Side-chain replacements in a minibinder against a bacterial restriction enzyme domain protein

The target was a bacterial Type I restriction enzyme R protein N-terminal domain-containing protein.

Target sequence: MNYSLESITEIISNSVSLLQIQQPMLFIQDNDISEETVSTTLHAFLSPNFPEYHLNCEYNRMTDENGNQISKRIHRNPNAKNPSLVLPDIIVHHQEDGRHNLLVIEIKMAWKNREKEEDYNKLIGYTSELRYKYGLYLELGEQGITEMTWFQNGKKI

Starting minibinder sequence: EERYSESQRELYIMLIEALMEAMGNTPLLRKTLRAARGGLTYAEARRYKREVLEEYREWRARERRRR

Predicted structure:
């Protein structure tokens, strides 16, 4: 494993640029392409850069310390009494082993970003409760990336 | 000082080649591709990327006017 925050930033930035040049229709507001389509397509562009990991979209399970498959749950904000089920847009992990959670990404289109604080709170939970090493809020607009906000250890960095 | 890894360089070359396919082999794109094949620092990669994407945005603006 030789991934730093800086190297992952370069991978994300270059993959989004490549995606936009090759599939510009995804970045046009009036086309109203679903966030799910954008996420799954970006995931395909990202996969070759993480050959030691599994990349998945909306992956609902995780492997606990005993090897059992359980649902992903986090406290969705600091005031939540109980944890809730979550489906992260993109994760970079090992499916059989919960000790290699490298990256989690929540994707938003810029014209649909009014609830970005909710995604920030999820990324806090992912990096604190589910032990993802890096969390990314990735916002995409017609000009490309409009925001990259990083989270580590339950905190915005 | 810190340089792109082999996989980072491969992705970057794919980006430059996609730009060449879209707008042709401009002098800046040819220079950037040569630099990438020789190895890039993070700073060089960011600087070249900014320049080639600016060239691309200008090219797109011209293409939109022509339709």

All structures and outcomes here were computed, not measured, so experiments might tell a different story.

The first step put histidine in place of the binder's Leu11 and glutamine in place of Tyr12, both in its first helix. Leu11 had rested against the target's Ile11 and Asn14, while Tyr12 had only grazed Asn14. The variant ranked far lower than the starting design, which remained the template, the design on which the next step was built. It could not be placed reliably on the target. Losing a hydrophobic side chain against the target's Ile11 was a plausible cause, although the two replacements were not tested separately.

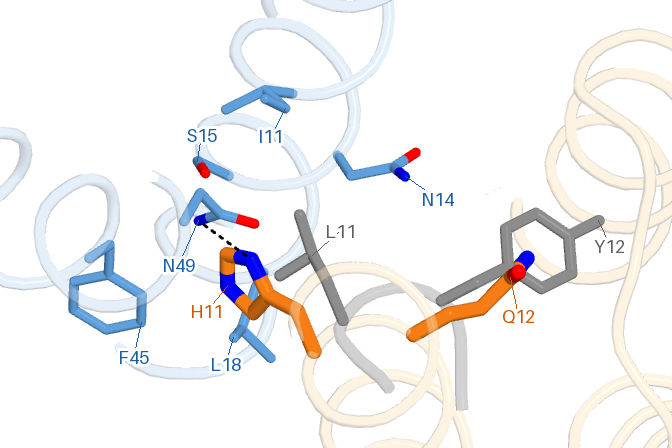
Histidine and glutamine in place of binder Leu11 and Tyr12, with old side chains gray, new ones orange, and target residues including Ile11, Asn14 and Leu18 blue. These views use one predicted model apiece and draw its polar contacts as dashes; some don't hold up in repeat predictions, and the text doesn't count them.

Next came valine in place of Tyr42, in the binder's third helix, where the ring had lain against the target's Glu6, Ser7 and Glu10. This scored far below the template and was dropped. Again no dependable bound arrangement emerged. Valine, short and branched near the backbone, probably could not reach across the surface the ring had covered.

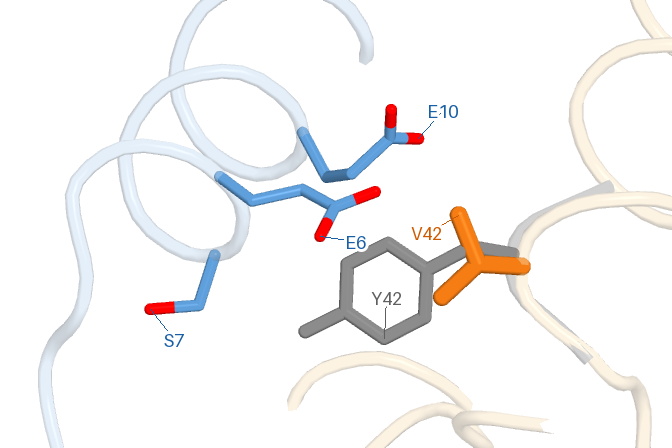
Valine in place of binder Tyr42, overlaid on the earlier design's pose beside target Glu6, Ser7 and Glu10.

Threonine was then tried in place of Ser5, a residue in the binder's opening loop with no consistent hold on the target. The design ranked far higher and became the template. Thr5 made no lasting contact either, so the contacts did not explain the gain. An effect on the shape of the loop leading into the first helix was one possibility.

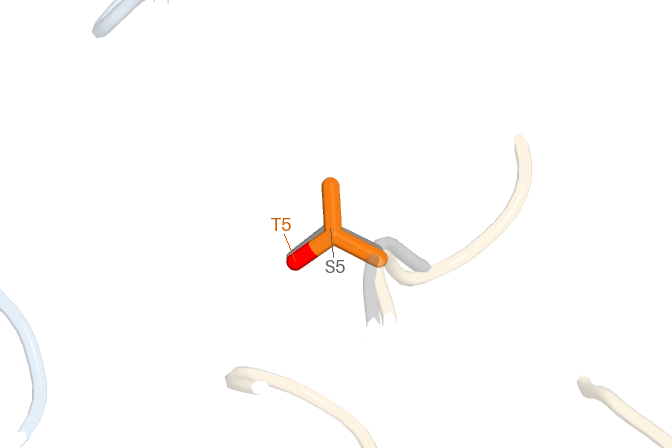
Threonine in place of binder Ser5, with no target residue near enough to show.

With Thr5 carried forward, phenylalanine went in place of the binder's Tyr42, the ring over the target's Glu6, Ser7 and Glu10. This version was predicted to bind more tightly and was adopted. Phe42 covered the same residues, and the binder's Gln8 gained a hydrogen bond to the backbone of the target's Ser7 and contact with its Ile11. Only a hydroxyl had been removed, which suggested that the ring was the useful part and that it let the binder settle more comfortably without a polar tip.

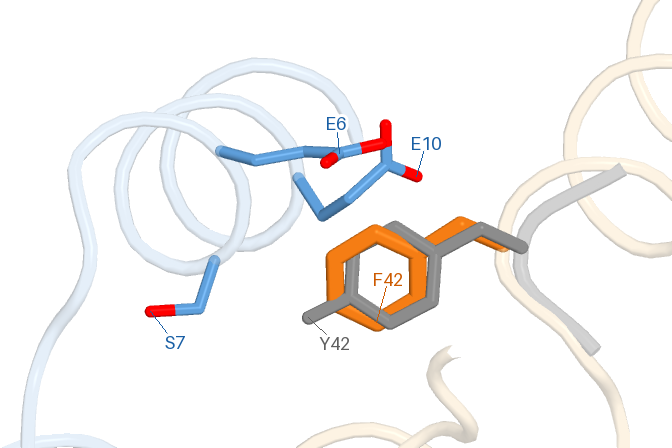
Phenylalanine in place of binder Tyr42, next to target Glu6, Ser7 and Glu10.

The following step placed arginine instead of Gly38 in the binder's second helix, a site with no regular target contact. It scored level with the template and was not kept. Arg38 found no stable partner, so its positive charge apparently lay too far from the target's acidic residues to help.

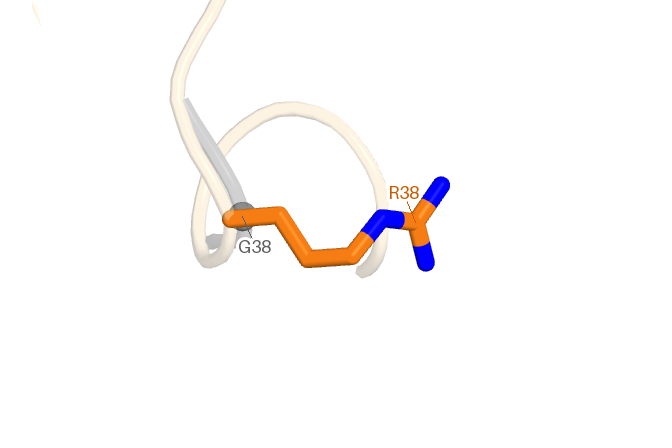
Arginine in place of binder Gly38, with no target residue within drawing range.

Two binder replacements were then combined, tyrosine in place of Phe42 and lysine in place of Arg46. Phe42 had sat against the target's Glu6, Ser7 and Glu10, and Arg46 had touched both glutamates and formed salt bridges with them. The pair ranked lower, leaving the template unchanged. Tyr42 kept the ring contacts, but Lys46 bridged only to Glu6 while still touching Glu10, and the binder's Gln8 lost its hydrogen bond to the target's Ser7 backbone. Arginine's broad guanidinium group may span neighboring carboxylates better than lysine's amine, although the return to tyrosine could have explained the decline by itself.

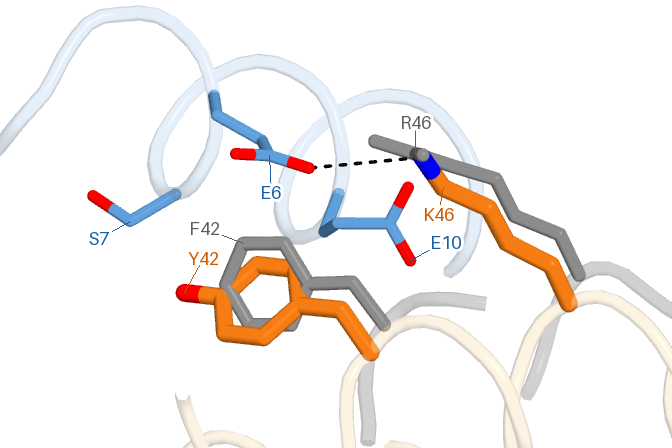
Tyrosine and lysine in place of binder Phe42 and Arg46, with target Glu6, Ser7 and Glu10.

Methionine in place of the binder's Phe42 offered a flexible side chain to the patch formed by the target's Glu6, Ser7 and Glu10. It was predicted to bind more weakly, and phenylalanine stayed. Met42 reached the same residues, so the difference presumably lay in the quality of the fit. A flat, rigid ring presents a broad face and gives up less freedom of movement on binding.

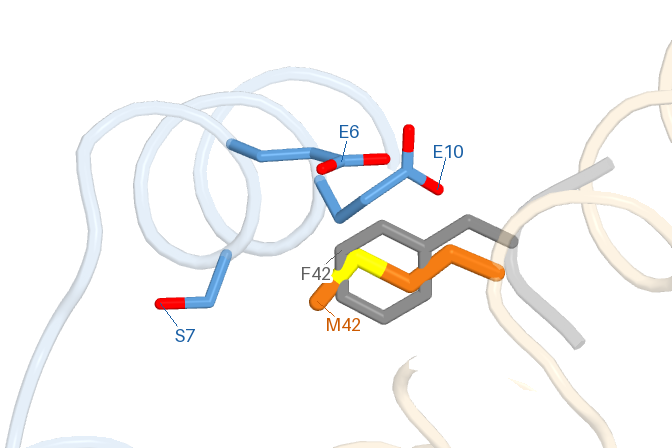
Methionine in place of binder Phe42, facing target Glu6, Ser7 and Glu10.

The next step changed both ends of the binder's first helix, with proline in place of Ser7 and lysine in place of Ala22. The serine had touched the target's Asn49, whereas the alanine had no persistent contact. The result scored above the template, and both replacements were carried forward alongside Thr5 and Phe42. Pro7 nestled against the target's Met1 and Asn49, with a backbone hydrogen bond to Asn49, and Lys22 lay against the target's Ile21. Proline is often comfortable in a helix's first turn, and lysine's long hydrocarbon stem can cover a hydrophobic neighbor. Either or both could have supplied the gain.

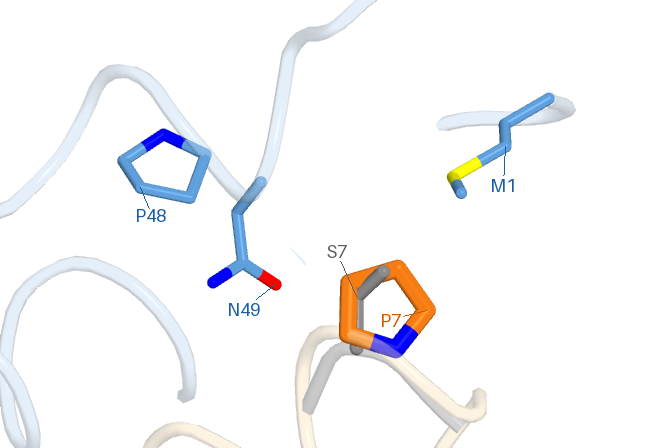
Proline in place of binder Ser7, near target Met1, Pro48 and Asn49.

On this template, arginine was again put in place of the binder's Gly38, which still had no settled contact with the target. The ranking hardly moved, and glycine was retained. As before, the arginine did not engage the target, consistent with a position outside the interface.

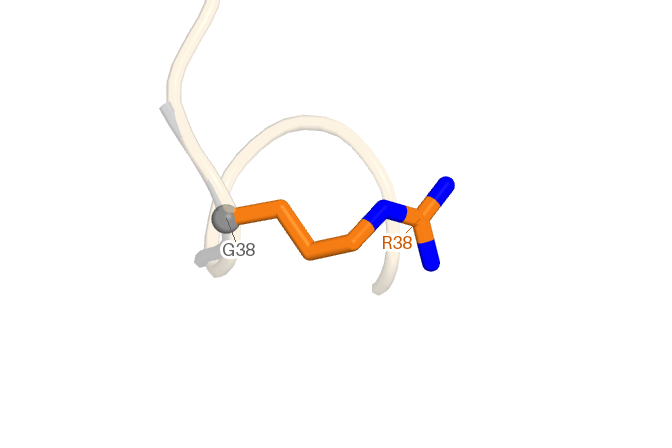
Arginine in place of binder Gly38, without any target residue close enough to draw.

Glutamate in place of Gln8 was then paired with isoleucine in place of Ala18, both in the binder's first helix. Gln8 had hydrogen bonded to the target's Ser7 backbone, leaned on its Ile11, and bonded through its own backbone to Asn49. Ala18 had just brushed the target's Leu18, Ile21 and Gln22. The variant ranked far lower and was discarded. Glu8 still touched Ile11 and hydrogen bonded to Ser7, but its bond to Asn49 vanished, as did the hold of the binder's Pro7 on that residue. Ile18 made fuller contact with the target's Leu18 and Ile21. A negative charge beside the target's hydrophobic Ile11 and acidic Glu10 was a likely liability, though crowding by the isoleucine could not be excluded.

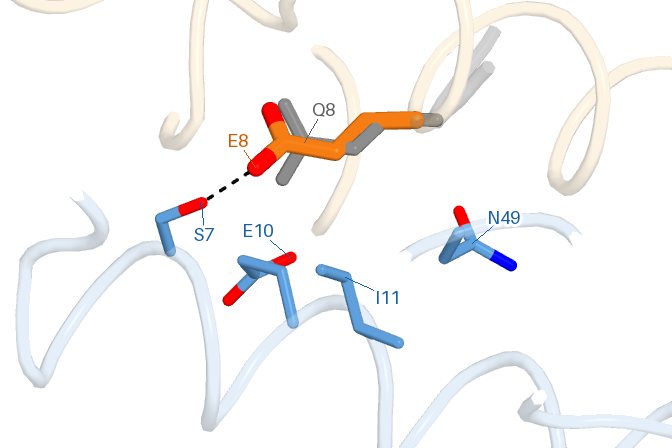
Glutamate in place of binder Gln8, among target Ser7, Glu10, Ile11 and Asn49.

Another step combined arginine in place of the binder's Gly38 with glutamate in place of Arg50 in its third helix. Neither original residue had a regular partner on the target. The design scored on a par with the template and was not adopted. The new side chains also stayed unengaged, although the binder's Thr5 now touched the target's Met1. Charge at these peripheral sites seemed to matter little.

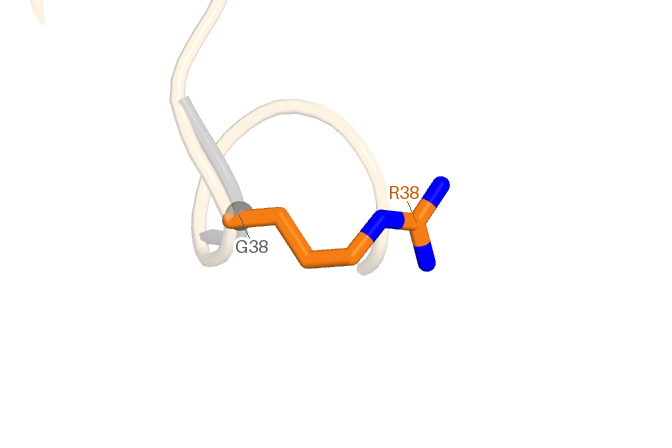
Arginine in place of binder Gly38, with no target residue lying close enough to appear.

Lysine was next introduced in place of both Leu19 and Phe42 of the binder. Leu19, in the first helix, had contacted the target's Ile21, and Phe42 had covered its Glu6, Ser7 and Glu10. Predicted binding was far weaker, so the template stood. Lys19 still reached Ile21, but Lys42 only skimmed the target's Ser4, Ser7 and Glu10. Elsewhere in the binder, Tyr4 let go of the target's Glu10 and Pro7 of its Met1, while Leu15 picked up contact with its Asn14. Losing the ring was the likelier cause, given the valine and methionine results, but Lys19 may have contributed. Nearby glutamates did not draw Lys42 into a salt bridge.

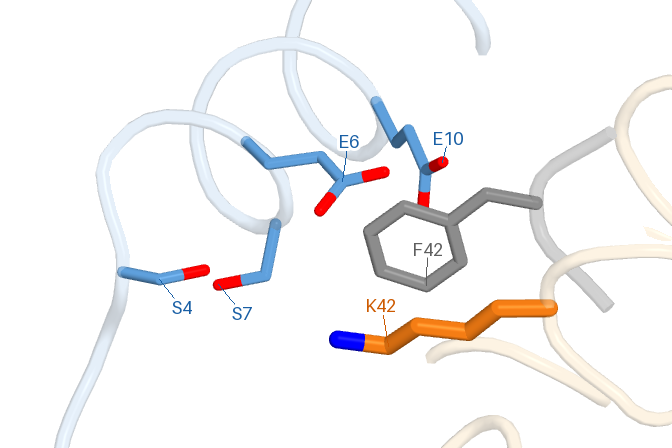
Lysine in place of binder Phe42, with target Ser4, Glu6, Ser7 and Glu10.

Methionine in place of the binder's Gln8 came together with glutamate in place of Arg37 in its second helix. Gln8 had engaged the target's Ser7, Ile11 and Asn49, while Arg37 had no sustained contact. The variant ranked about even with the template, which was kept. Met8 gave up the hydrogen bond to Ser7 but lay against Ser7, Glu10 and Ile11 and preserved the backbone bond to Asn49. Glu37 stayed clear, and the binder's Thr5 touched the target's Met1. Added nonpolar contact may have made up for the missing hydrogen bond.

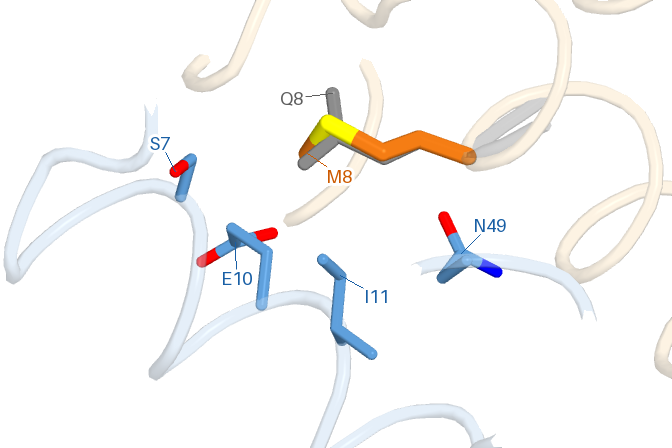
Methionine in place of binder Gln8, beside target Ser7, Glu10, Ile11 and Asn49.

Alanine then went in place of Val52, a residue of the binder's third helix that did not regularly meet the target. Predicted binding was essentially unchanged, and valine stayed. Ala52 was equally uninvolved, and the fold apparently tolerated the smaller side chain.

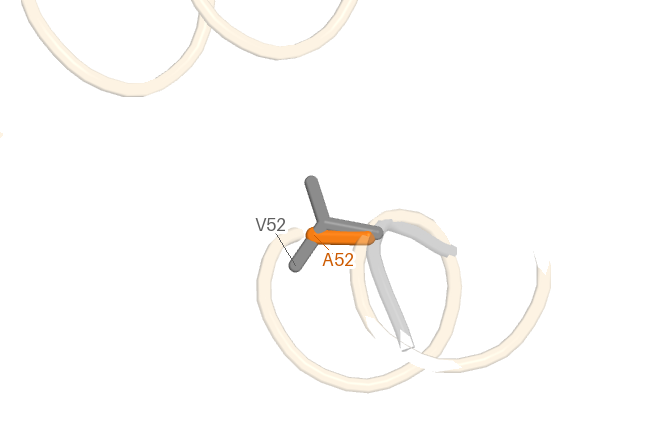
Alanine in place of binder Val52, with no target residue near enough to include.

The next replacement was glutamate in place of Lys49, also in the binder's third helix. The lysine had hydrogen bonded to the target's Ser13, Asn14 and Ser17, including the backbone of Ser13. This design scored far below the template and was set aside. Glu49 made none of those bonds and sat near the like charge of the target's Glu10, and the binder's Pro7 lost contact with the target's Met1. The reversal probably cost twice, removing a hydrogen bond donor and adding repulsion.

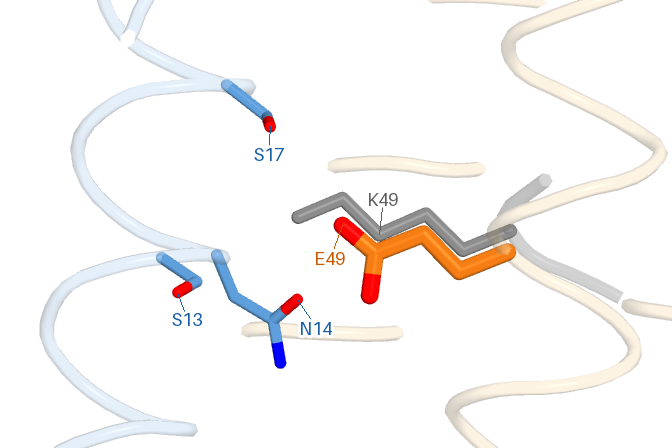
Glutamate in place of binder Lys49, opposite target Ser13, Asn14 and Ser17.

In the binder's opening loop, glutamine was tried in place of Tyr4, which had rested on the target's Glu10 and hydrogen bonded to both Glu10 and Asn14. The design ranked about the same, so the template kept its tyrosine. Gln4 held no lasting contact with the target. The tyrosine's bonds therefore seemed to add little overall, perhaps because water could satisfy the same polar groups nearly as well.

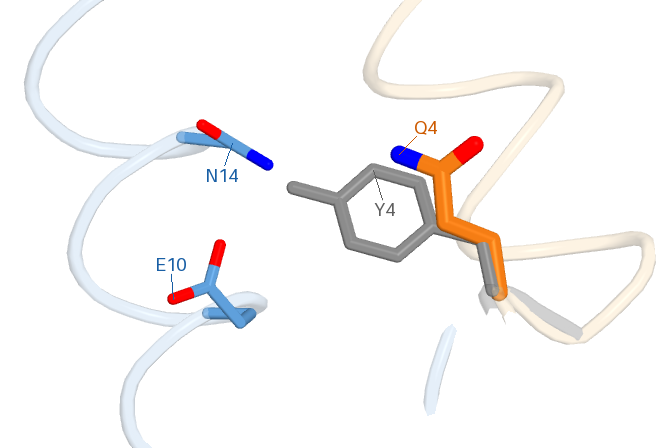
Glutamine in place of binder Tyr4, shown with target Glu10 and Asn14.

Lysine in place of the binder's Gln8 revisited the position that touched the target's Ile11 and bonded to its Ser7 backbone and Asn49. The variant was predicted to bind far more weakly and was not carried forward. Lys8 retained the Ile11 and Asn49 contacts and still hydrogen bonded to Ser7, though no longer to its backbone, a small change for so large a drop. Taken with the glutamate and methionine variants, this suggested that partly burying a charge of either sign against Ile11 was costly.

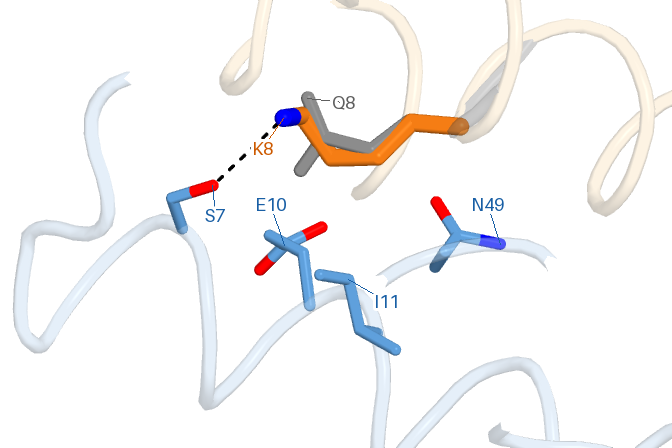
Lysine in place of binder Gln8, surrounded by target Ser7, Glu10, Ile11 and Asn49.

Leucine in place of the binder's Tyr4 was then combined with tyrosine in place of its Phe42. Tyr4 had bonded to the target's Glu10 and Asn14, and Phe42 had lain over its Glu6, Ser7 and Glu10. The combination ranked far lower than the template. Leu4 made no stable contact, Tyr42 kept the ring's usual neighbors, and the binder's Pro7 lost its backbone hydrogen bond to the target's Asn49. Tyrosine had already trailed phenylalanine at position 42 and probably accounted for part of the drop, but leucine's share could not be separated.

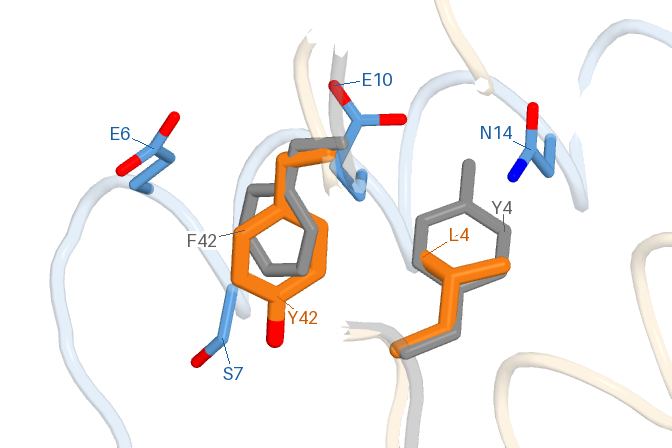
Tyrosine in place of binder Phe42 and leucine in place of binder Tyr4, with target Glu6, Ser7, Glu10 and Asn14.

The best design overall was the template carrying Thr5, Pro7, Lys22 and Phe42. It ranked far higher than the starting design, and its interface was predicted with confidence.

Final minibinder sequence: EERYTEPQRELYIMLIEALMEKMGNTPLLRKTLRAARGGLTFAEARRYKREVLEEYREWRARERRRR

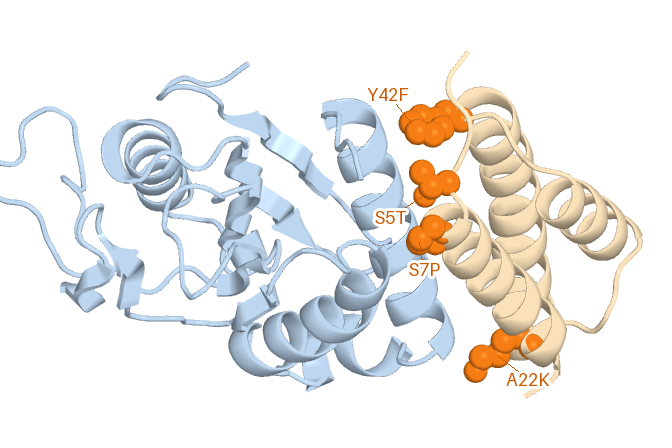
The whole final complex, with the target pale blue, the binder pale orange, and side chains that differ from the start as orange spheres.

The predictions favored a binder that laid its first and third helices along the target helix running from Glu6 to Gln22. On the binder's third helix, they preferred phenylalanine at 42 over the target's Glu6, Ser7 and Glu10, and lysine at 49 donating hydrogen bonds to its Ser13, Asn14 and Ser17. Arginine at 46 paired with the target's glutamates, although its value was never isolated. On the binder's first helix, they favored an uncharged residue at 8, glutamine or apparently methionine, against the target's Ile11. The binder's hydrophobic Leu11, Met14, Leu15 and Leu19, joined by Tyr56, covered the target from Asn14 to Ile21, though none was tested alone. Threonine at binder position 5 was favored, as were proline at 7 and lysine at 22 as a pair.

The predictions argued against a charge at binder position 8, an acid at 49, removing the ring or restoring its hydroxyl at 42, and the polar pair tried at 11 and 12. The replacements tried at 37, 38, 50 and 52, and glutamine at 4, made little predicted difference.